How do you cover a protein surface that is greasy in one place and charged right beside it? That is the problem posed by this RRM domain-containing protein from the melanogaster subgroup of fruit flies. Its strands expose leucine and phenylalanine alongside arginine, and its loops offer backbone groups that need partners if water is pushed away.

Here is the target sequence: MPVNNISGIKLSSGPTHLRSRILVRNLPTCTRHELARLCIPFGEILGSLVLGNHGFIQFARESDAKTAIQILDQSIFKSKLILVSSASFRSLRENNITFGPAGGA

And here is our starting design, a 91-residue minibinder: NSPKSDPQLLVDLSEKDMRRVLKTLSKAELIWVASFYTDVLYHLRGGEVENEEEDEKEKREAIKRWKKMSNDELVDLLIRIKRMILEAAAQ

Co-folded model of the target and the binder:
Amino acid sequence: MPVNNISGIKLSSGPTHLRSRILVRNLPTCTRHELARLCIPFGEILGSLVLGNHGFIQFARESDAKTAIQILDQSIFKSKLILVSSASFRSLRENNITFGPAGGA
Amino acid sequence: NSPKSDPQLLVDLSEKDMRRVLKTLSKAELIWVASFYTDVLYHLRGGEVENEEEDEKEKREAIKRWKKMSNDELVDLLIRIKRMILEAAAQ
Repeated sequence: MPVNNISGIKLSSGPTHLRSRILVRNLPTCTRHELARLCIPFGEILGSLVLGNHGFIQFARESDAKTAIQILDQSIFKSKLILVSSASFRSLRENNITFGPAGGA
Repeated sequence: NSPKSDPQLLVDLSEKDMRRVLKTLSKAELIWVASFYTDVLYHLRGGEVENEEEDEKEKREAIKRWKKMSNDELVDLLIRIKRMILEAAAQ
């Protein structure tokens, strides 16, 4: 009987990318590079986007995103109080983002 | 992370150039961009996180749907989402 690949304790398979994205609200005018510079101390960044007063940062690891939220939420950045939280989306059906046979065409 | 899947680069391109770049991406890269952009659109329209477990479930189900789409269908979807993002950001 082979006993070759299972132990009583499984190692973590790695972070889920679904919870590794953060939202920054009340963002002052800045470039995505300035926003990334604010967030780089927390970990590896896989993507960034700035649109108006909203910023989005995708971390490689969920733990880094959680730390960034804890440290940066309600902090002062470029003289404005910024709000930092997990980015999320609600039902795609409610937002009409799905592609397919249009039930409403 | 591939430079061609950079959300800022893609949103700043014209639709013609964005489509050309998106056609070079793998299904996994297209799905990653779709996940990023749907979060962006949701929050630009005033969405808020209320239940992380429910949000994660919806994300996983969206990914299942996108995996069943062809790459060309995903490219068309991403162009449409970009239009919605830019419209929401202008308000």

Every structure and binding outcome here is a computed prediction; nothing has been measured.

At the start, the binder's third helix lies across the target's strands. Its first helix reaches target R32 and L49, while its fourth and fifth meet the loop running from target F89 to F99. We compare each candidate with the best design so far.

We begin with L44T, in the binder's third helix, where the leucine rests against target H54. The mutation is computed to be neutral, and we keep the starting design. Threonine only grazes target L51, and a salt bridge appears elsewhere, between binder E48 and target R25. The leucine's contact seems to be worth little here.

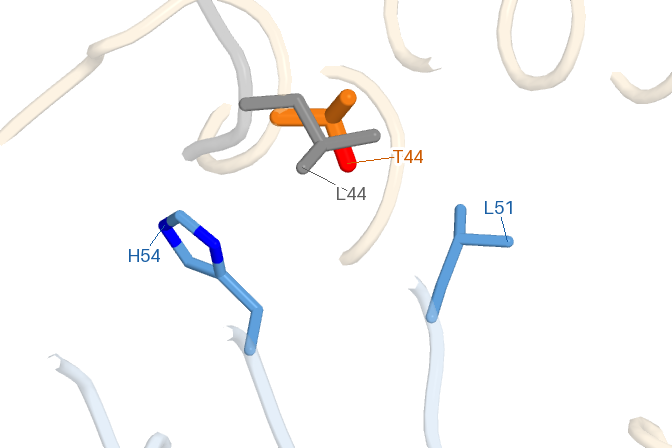
L44T beside target L51 and H54, with the old side chain in gray, the new one in orange and target residues in blue. Only one of the repeated predictions is pictured each time, with dashes for its possible hydrogen bonds; some don't hold up in repeat predictions, and the text doesn't count them.

Now take the same leucine, with its contact to target H54, and shorten it further: L44A. The computed result is essentially unchanged, so leucine stays. Alanine cannot be placed reliably, but the two substitutions together suggest that the starting design does not depend on a large side chain here.

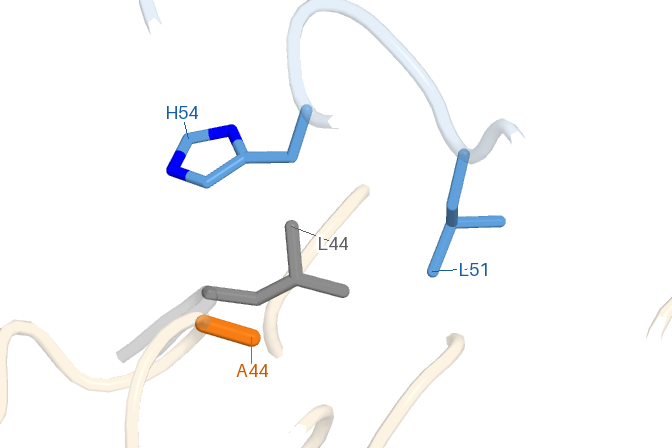
L44A with target L51 and H54.

Over in the first helix, P7M replaces a proline that just brushes target L49. This is computed to be unfavorable. We have no dependable picture of the methionine, and so faint a contact hardly explains the loss. Perhaps proline's rigidity helps shape the start of the helix.

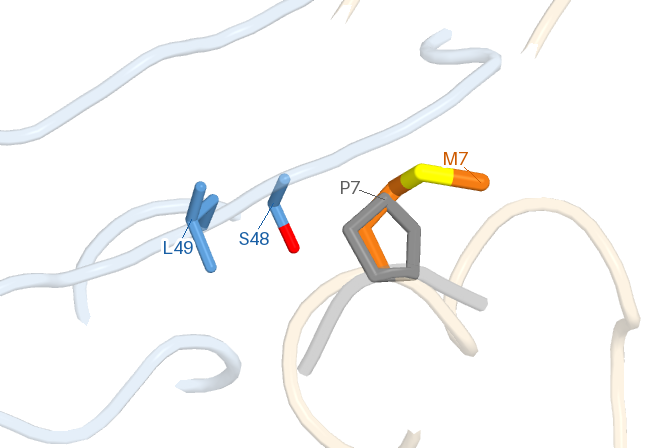
P7M near target S48 and L49.

The next candidate combines F36Q, T38N and E50D. In the third helix, F36 lies against target R21, S48, L49 and F56, and T38 against target F89, L92 and I97. Binder E50, in a loop, forms a salt bridge with target R90. Together the mutations are computed to be unfavorable, and the new geometry is uncertain. Taking an aromatic ring off a partly greasy patch is a plausible cost, but we cannot separate it from the other changes.

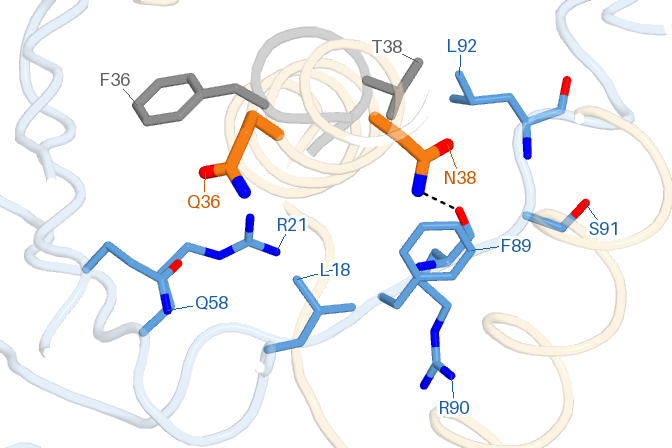
F36Q and T38N among target residues including R21, Q58, F89 and L92.

What about D39H? This third-helix aspartate pairs with target R21, touches S88 and F89, and hydrogen bonds to the F89 backbone. Histidine is computed to be unfavorable. Its placement is unresolved, though a bulky, mostly neutral ring may fit poorly between the arginine and the loop.

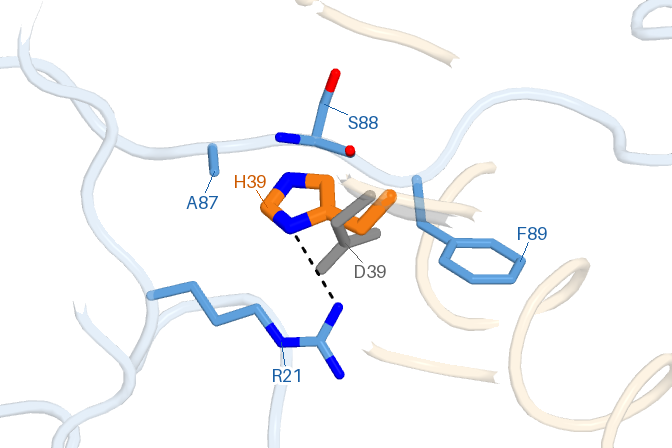
D39H with target R21, A87, S88 and F89.

Back in the first helix, Q8D changes a glutamine that leans on target R32 and L49 and hydrogen bonds to the backbone of target V50. The change is computed to be unfavorable, with no trustworthy arrangement to inspect. You might expect an acid to suit the nearby arginine, but aspartate is shorter and its side chain cannot donate a hydrogen bond, which may matter more.

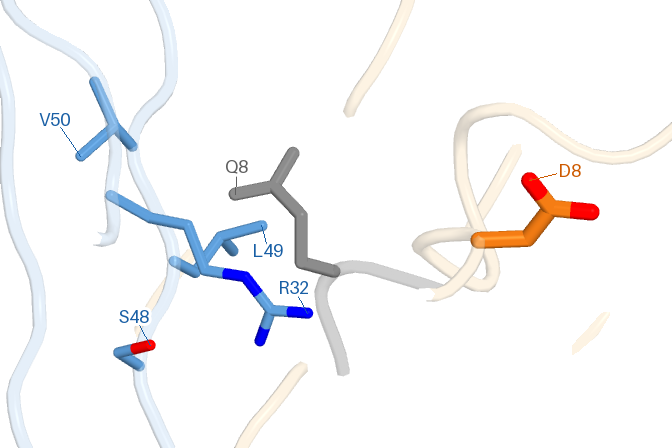
Q8D, overlaid on the earlier design's pose, with target R32, S48, L49 and V50.

Consider M69L, R80L and M84A together. Binder M69, in a loop, skims target F99. In the fifth helix, R80 hydrogen bonds to the backbone of target T98, and M84 has no consistent partner. The set is computed to be neutral, so we still have our starting design. None of the new side chains can be located with confidence. This edge may be tolerant, or the effects may cancel.

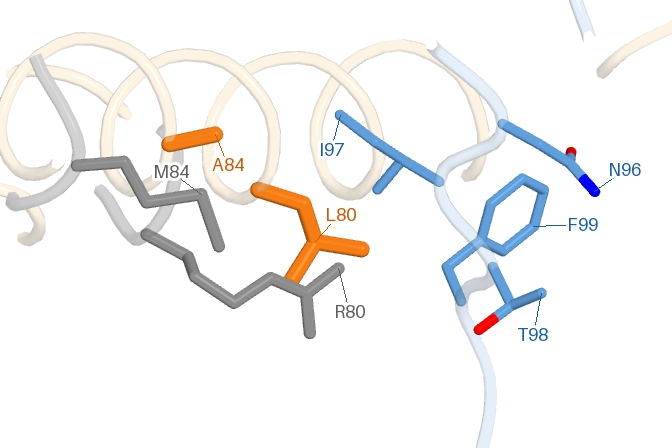
R80L and M84A beside target N96, I97, T98 and F99.

With W32Y, we exchange one aromatic residue for another in the third helix, where tryptophan sits against target Q58. This mutation is computed to be favorable, and we carry it forward. Tyrosine keeps the Q58 contact. Elsewhere, binder V11 now meets target L49 and binder S35 hydrogen bonds to target R21, while binder Y42 loses its hydrogen bond to target R90. The smaller ring may let its neighbors settle better against the strands.

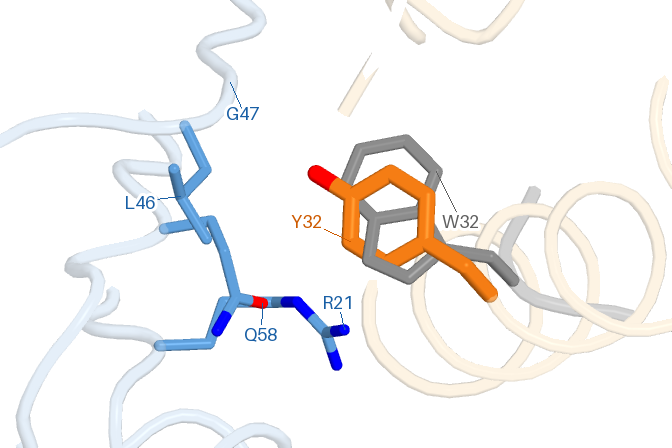
W32Y with target R21, L46, G47 and Q58.

On that background comes Q8I, again removing the glutamine that touches target R32 and L49 and bonds to the V50 backbone. It is computed to be strongly unfavorable. The isoleucine's position is uncertain, but neither an acid nor a branched hydrocarbon has managed to replace glutamine. I would infer that both its reach and its amide matter.

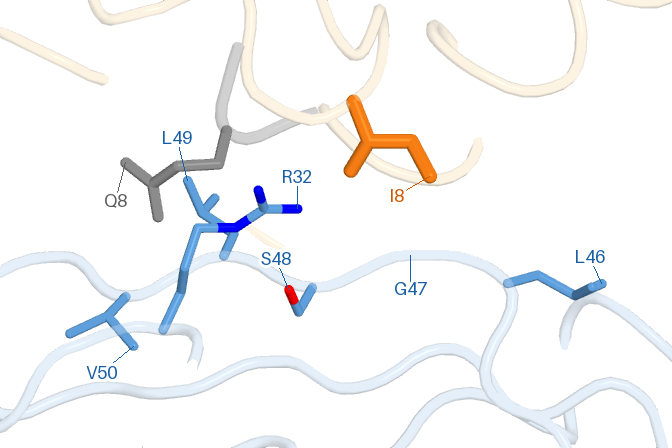
Q8I, overlaid on the earlier design's pose, with target R32 and L46 through V50.

Next we have Y32F, R45Y and A62L. Binder Y32 contacts target Q58; R45, also in the third helix, has no lasting contact; and A62, in the fourth, lightly touches target F89. The combination is computed to be unfavorable and yields no reliable geometry. Losing the hydroxyl could hurt, as could crowding target F89, but no single mutation can take the blame.

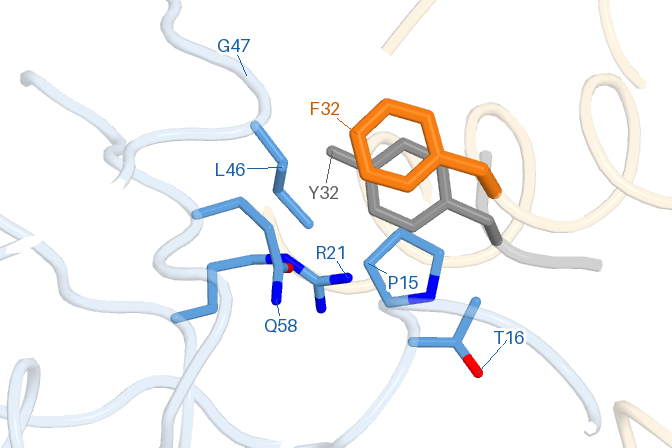
Y32F among target P15, T16, R21, L46, G47 and Q58.

P7I returns us to the first-helix proline, which now grazes target G47, S48 and L49. Isoleucine is computed to be unfavorable here, and where it would sit is unclear. Since two larger hydrophobic residues have both fallen short, proline's compact shape or its restraint on the backbone is probably useful.

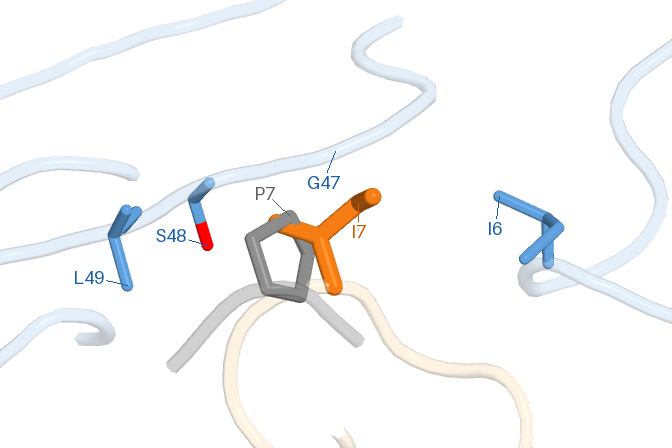
P7I near target I6, G47, S48 and L49.

Now look at H43F, in the third helix. The histidine nestles among target L23, F56, A87 and S88, and hydrogen bonds to the S88 backbone. The swap is computed to be unfavorable. Phenylalanine touches the same residues, and binder L77 picks up target F99, but the hydrogen bond is gone. So even among greasy neighbors, this position appears to need a ring that can satisfy a polar backbone group.

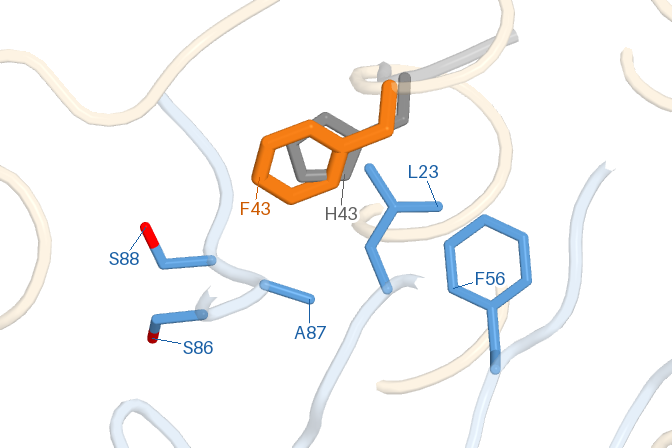
H43F with target L23, F56, S86, A87 and S88.

D39T revisits the aspartate, which in the best design so far pairs with target R21 and lies against A87, S88 and F89. Threonine is computed to be favorable, and it joins Y32 in the design. It hydrogen bonds to target R21 and the S88 backbone, and presses against R21, F56 and A87.

The binder also shifts. Its F36 trades target R21 for G47, its V49 reaches target A87, and its D55 forms a salt bridge with target R90, while its V11 and Y32 let go of target L49 and Q58, respectively. Recall that histidine lost ground here, so simply removing the charge is not enough. A small side chain with both a hydroxyl and a methyl probably suits this mixed surface, though the shift may contribute too.

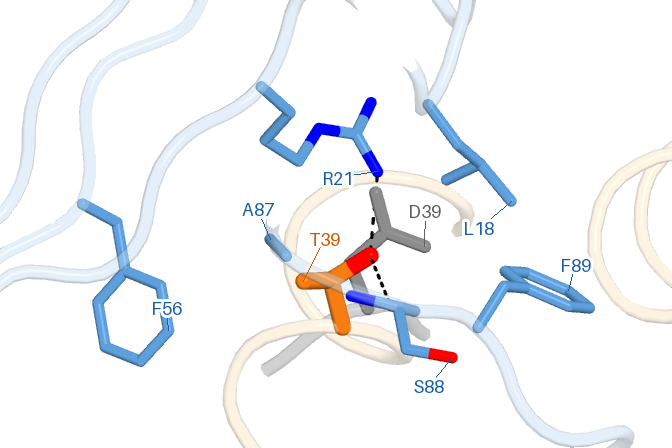
D39T with target L18, R21, F56, A87, S88 and F89.

Another candidate brings together L44A, E56D and E61M. Binder L44 still touches target H54. In the fourth helix, E56 hydrogen bonds to target H17 and the L18 backbone and rests on L18, while E61 has no regular partner. This trio is computed to be highly unfavorable. Alanine just brushes target L51, aspartate pairs with target R19, and methionine makes no steady contact. Binder Y32, D55 and E58 gain contacts, while binder V49 leaves target A87. Because L44A was neutral earlier, suspicion falls on the fourth-helix changes, but the pose has moved since then and the cause remains open.

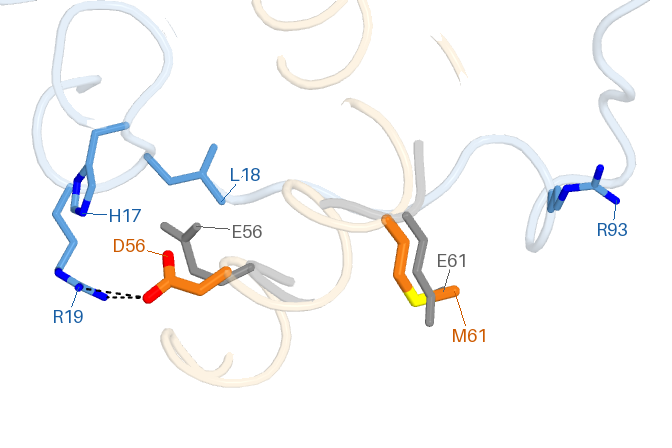
E56D and E61M with target H17, L18, R19 and R93.

L9F alters a first-helix leucine that makes no sustained contact with the target. The effect is computed to be neutral, and we keep leucine. Phenylalanine finds no partner either, although binder Y32 now touches target I6. Position 9 probably lies too far from the interface to matter much.

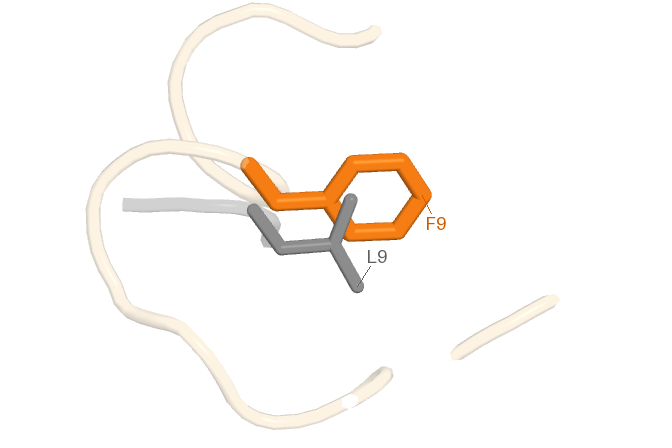
L9F, with no target residue close enough to be drawn.

Then there is D55H, in the fourth helix, where aspartate hydrogen bonds to target S88 and forms the salt bridge with R90. This is computed to be unfavorable by a wide margin. We cannot say where histidine settles, but it lacks the negative charge, and losing that grip on the loop is a likely explanation.

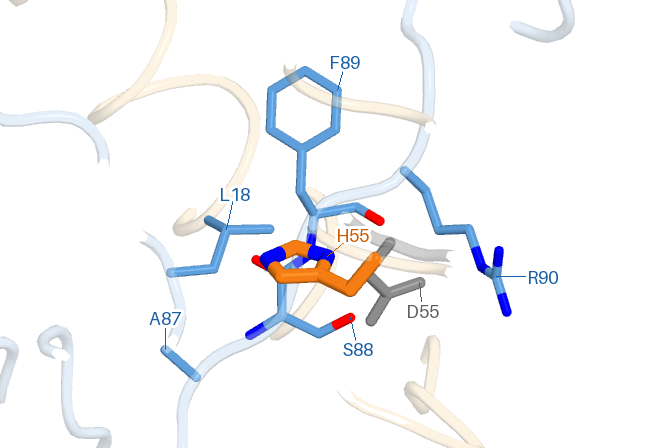
D55H, overlaid on the earlier design's pose, with target L18 and A87 through R90.

Now take S2N, K59H and I81L. Neither S2, in the binder's opening loop, nor I81, in its fifth helix, has a steady target contact at this stage. K59, in the fourth helix, lies against target T16, L18 and F89 and hydrogen bonds to the T16 backbone. The candidate is computed to be strongly favorable, and all three mutations are kept.

Binder N2 stays free, L81 grazes target L92, and H59 preserves the lysine's contacts. Nearby, binder E56 now rests on target R19 instead of L18. These small differences do not explain so large a gain. Histidine might help by removing positive charge near an arginine-rich surface, but it has not been tried alone.

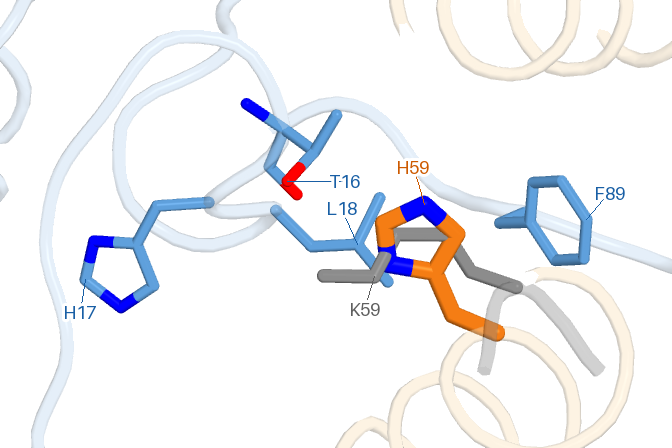
K59H with target T16, H17, L18 and F89.

That gives us the best design overall, carrying S2N, W32Y, D39T, K59H and I81L. It is predicted to bind far better than the start, with a confidently modelled interface.

Here is its sequence: NNPKSDPQLLVDLSEKDMRRVLKTLSKAELIYVASFYTTVLYHLRGGEVENEEEDEKEHREAIKRWKKMSNDELVDLLIRLKRMILEAAAQ

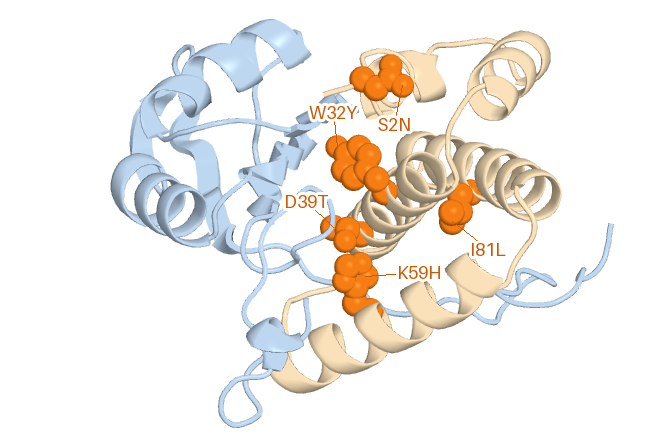
The whole final complex, with the target in pale blue, the binder in pale orange and side chains that differ from the start as orange spheres.

So what does this target want? The predictions favor a third helix that combines hydrophobic packing with hydrogen bonding. Binder F36 and V40 cover target L49 and F56, though neither was varied alone. At binder position 39, a compact threonine engages target R21, and both it and binder H43 bond to the target's S88 backbone. At position 32, tyrosine is preferred to tryptophan; it ends up against target P15 and T16, bonded to the L46 backbone.

Around that center, the predictions favor binder proline at 7, glutamine at 8 to reach the target's V50 backbone, and aspartate at 55 facing target R90. Binder H59 is supported only in company with N2 and L81, while positions 9 and 44 tolerated the single changes tried. The predictions argue against histidine at 39 or 55, larger hydrophobic residues at 7, and giving up the backbone hydrogen bonds made from 8 and 43, however greasy their surroundings look.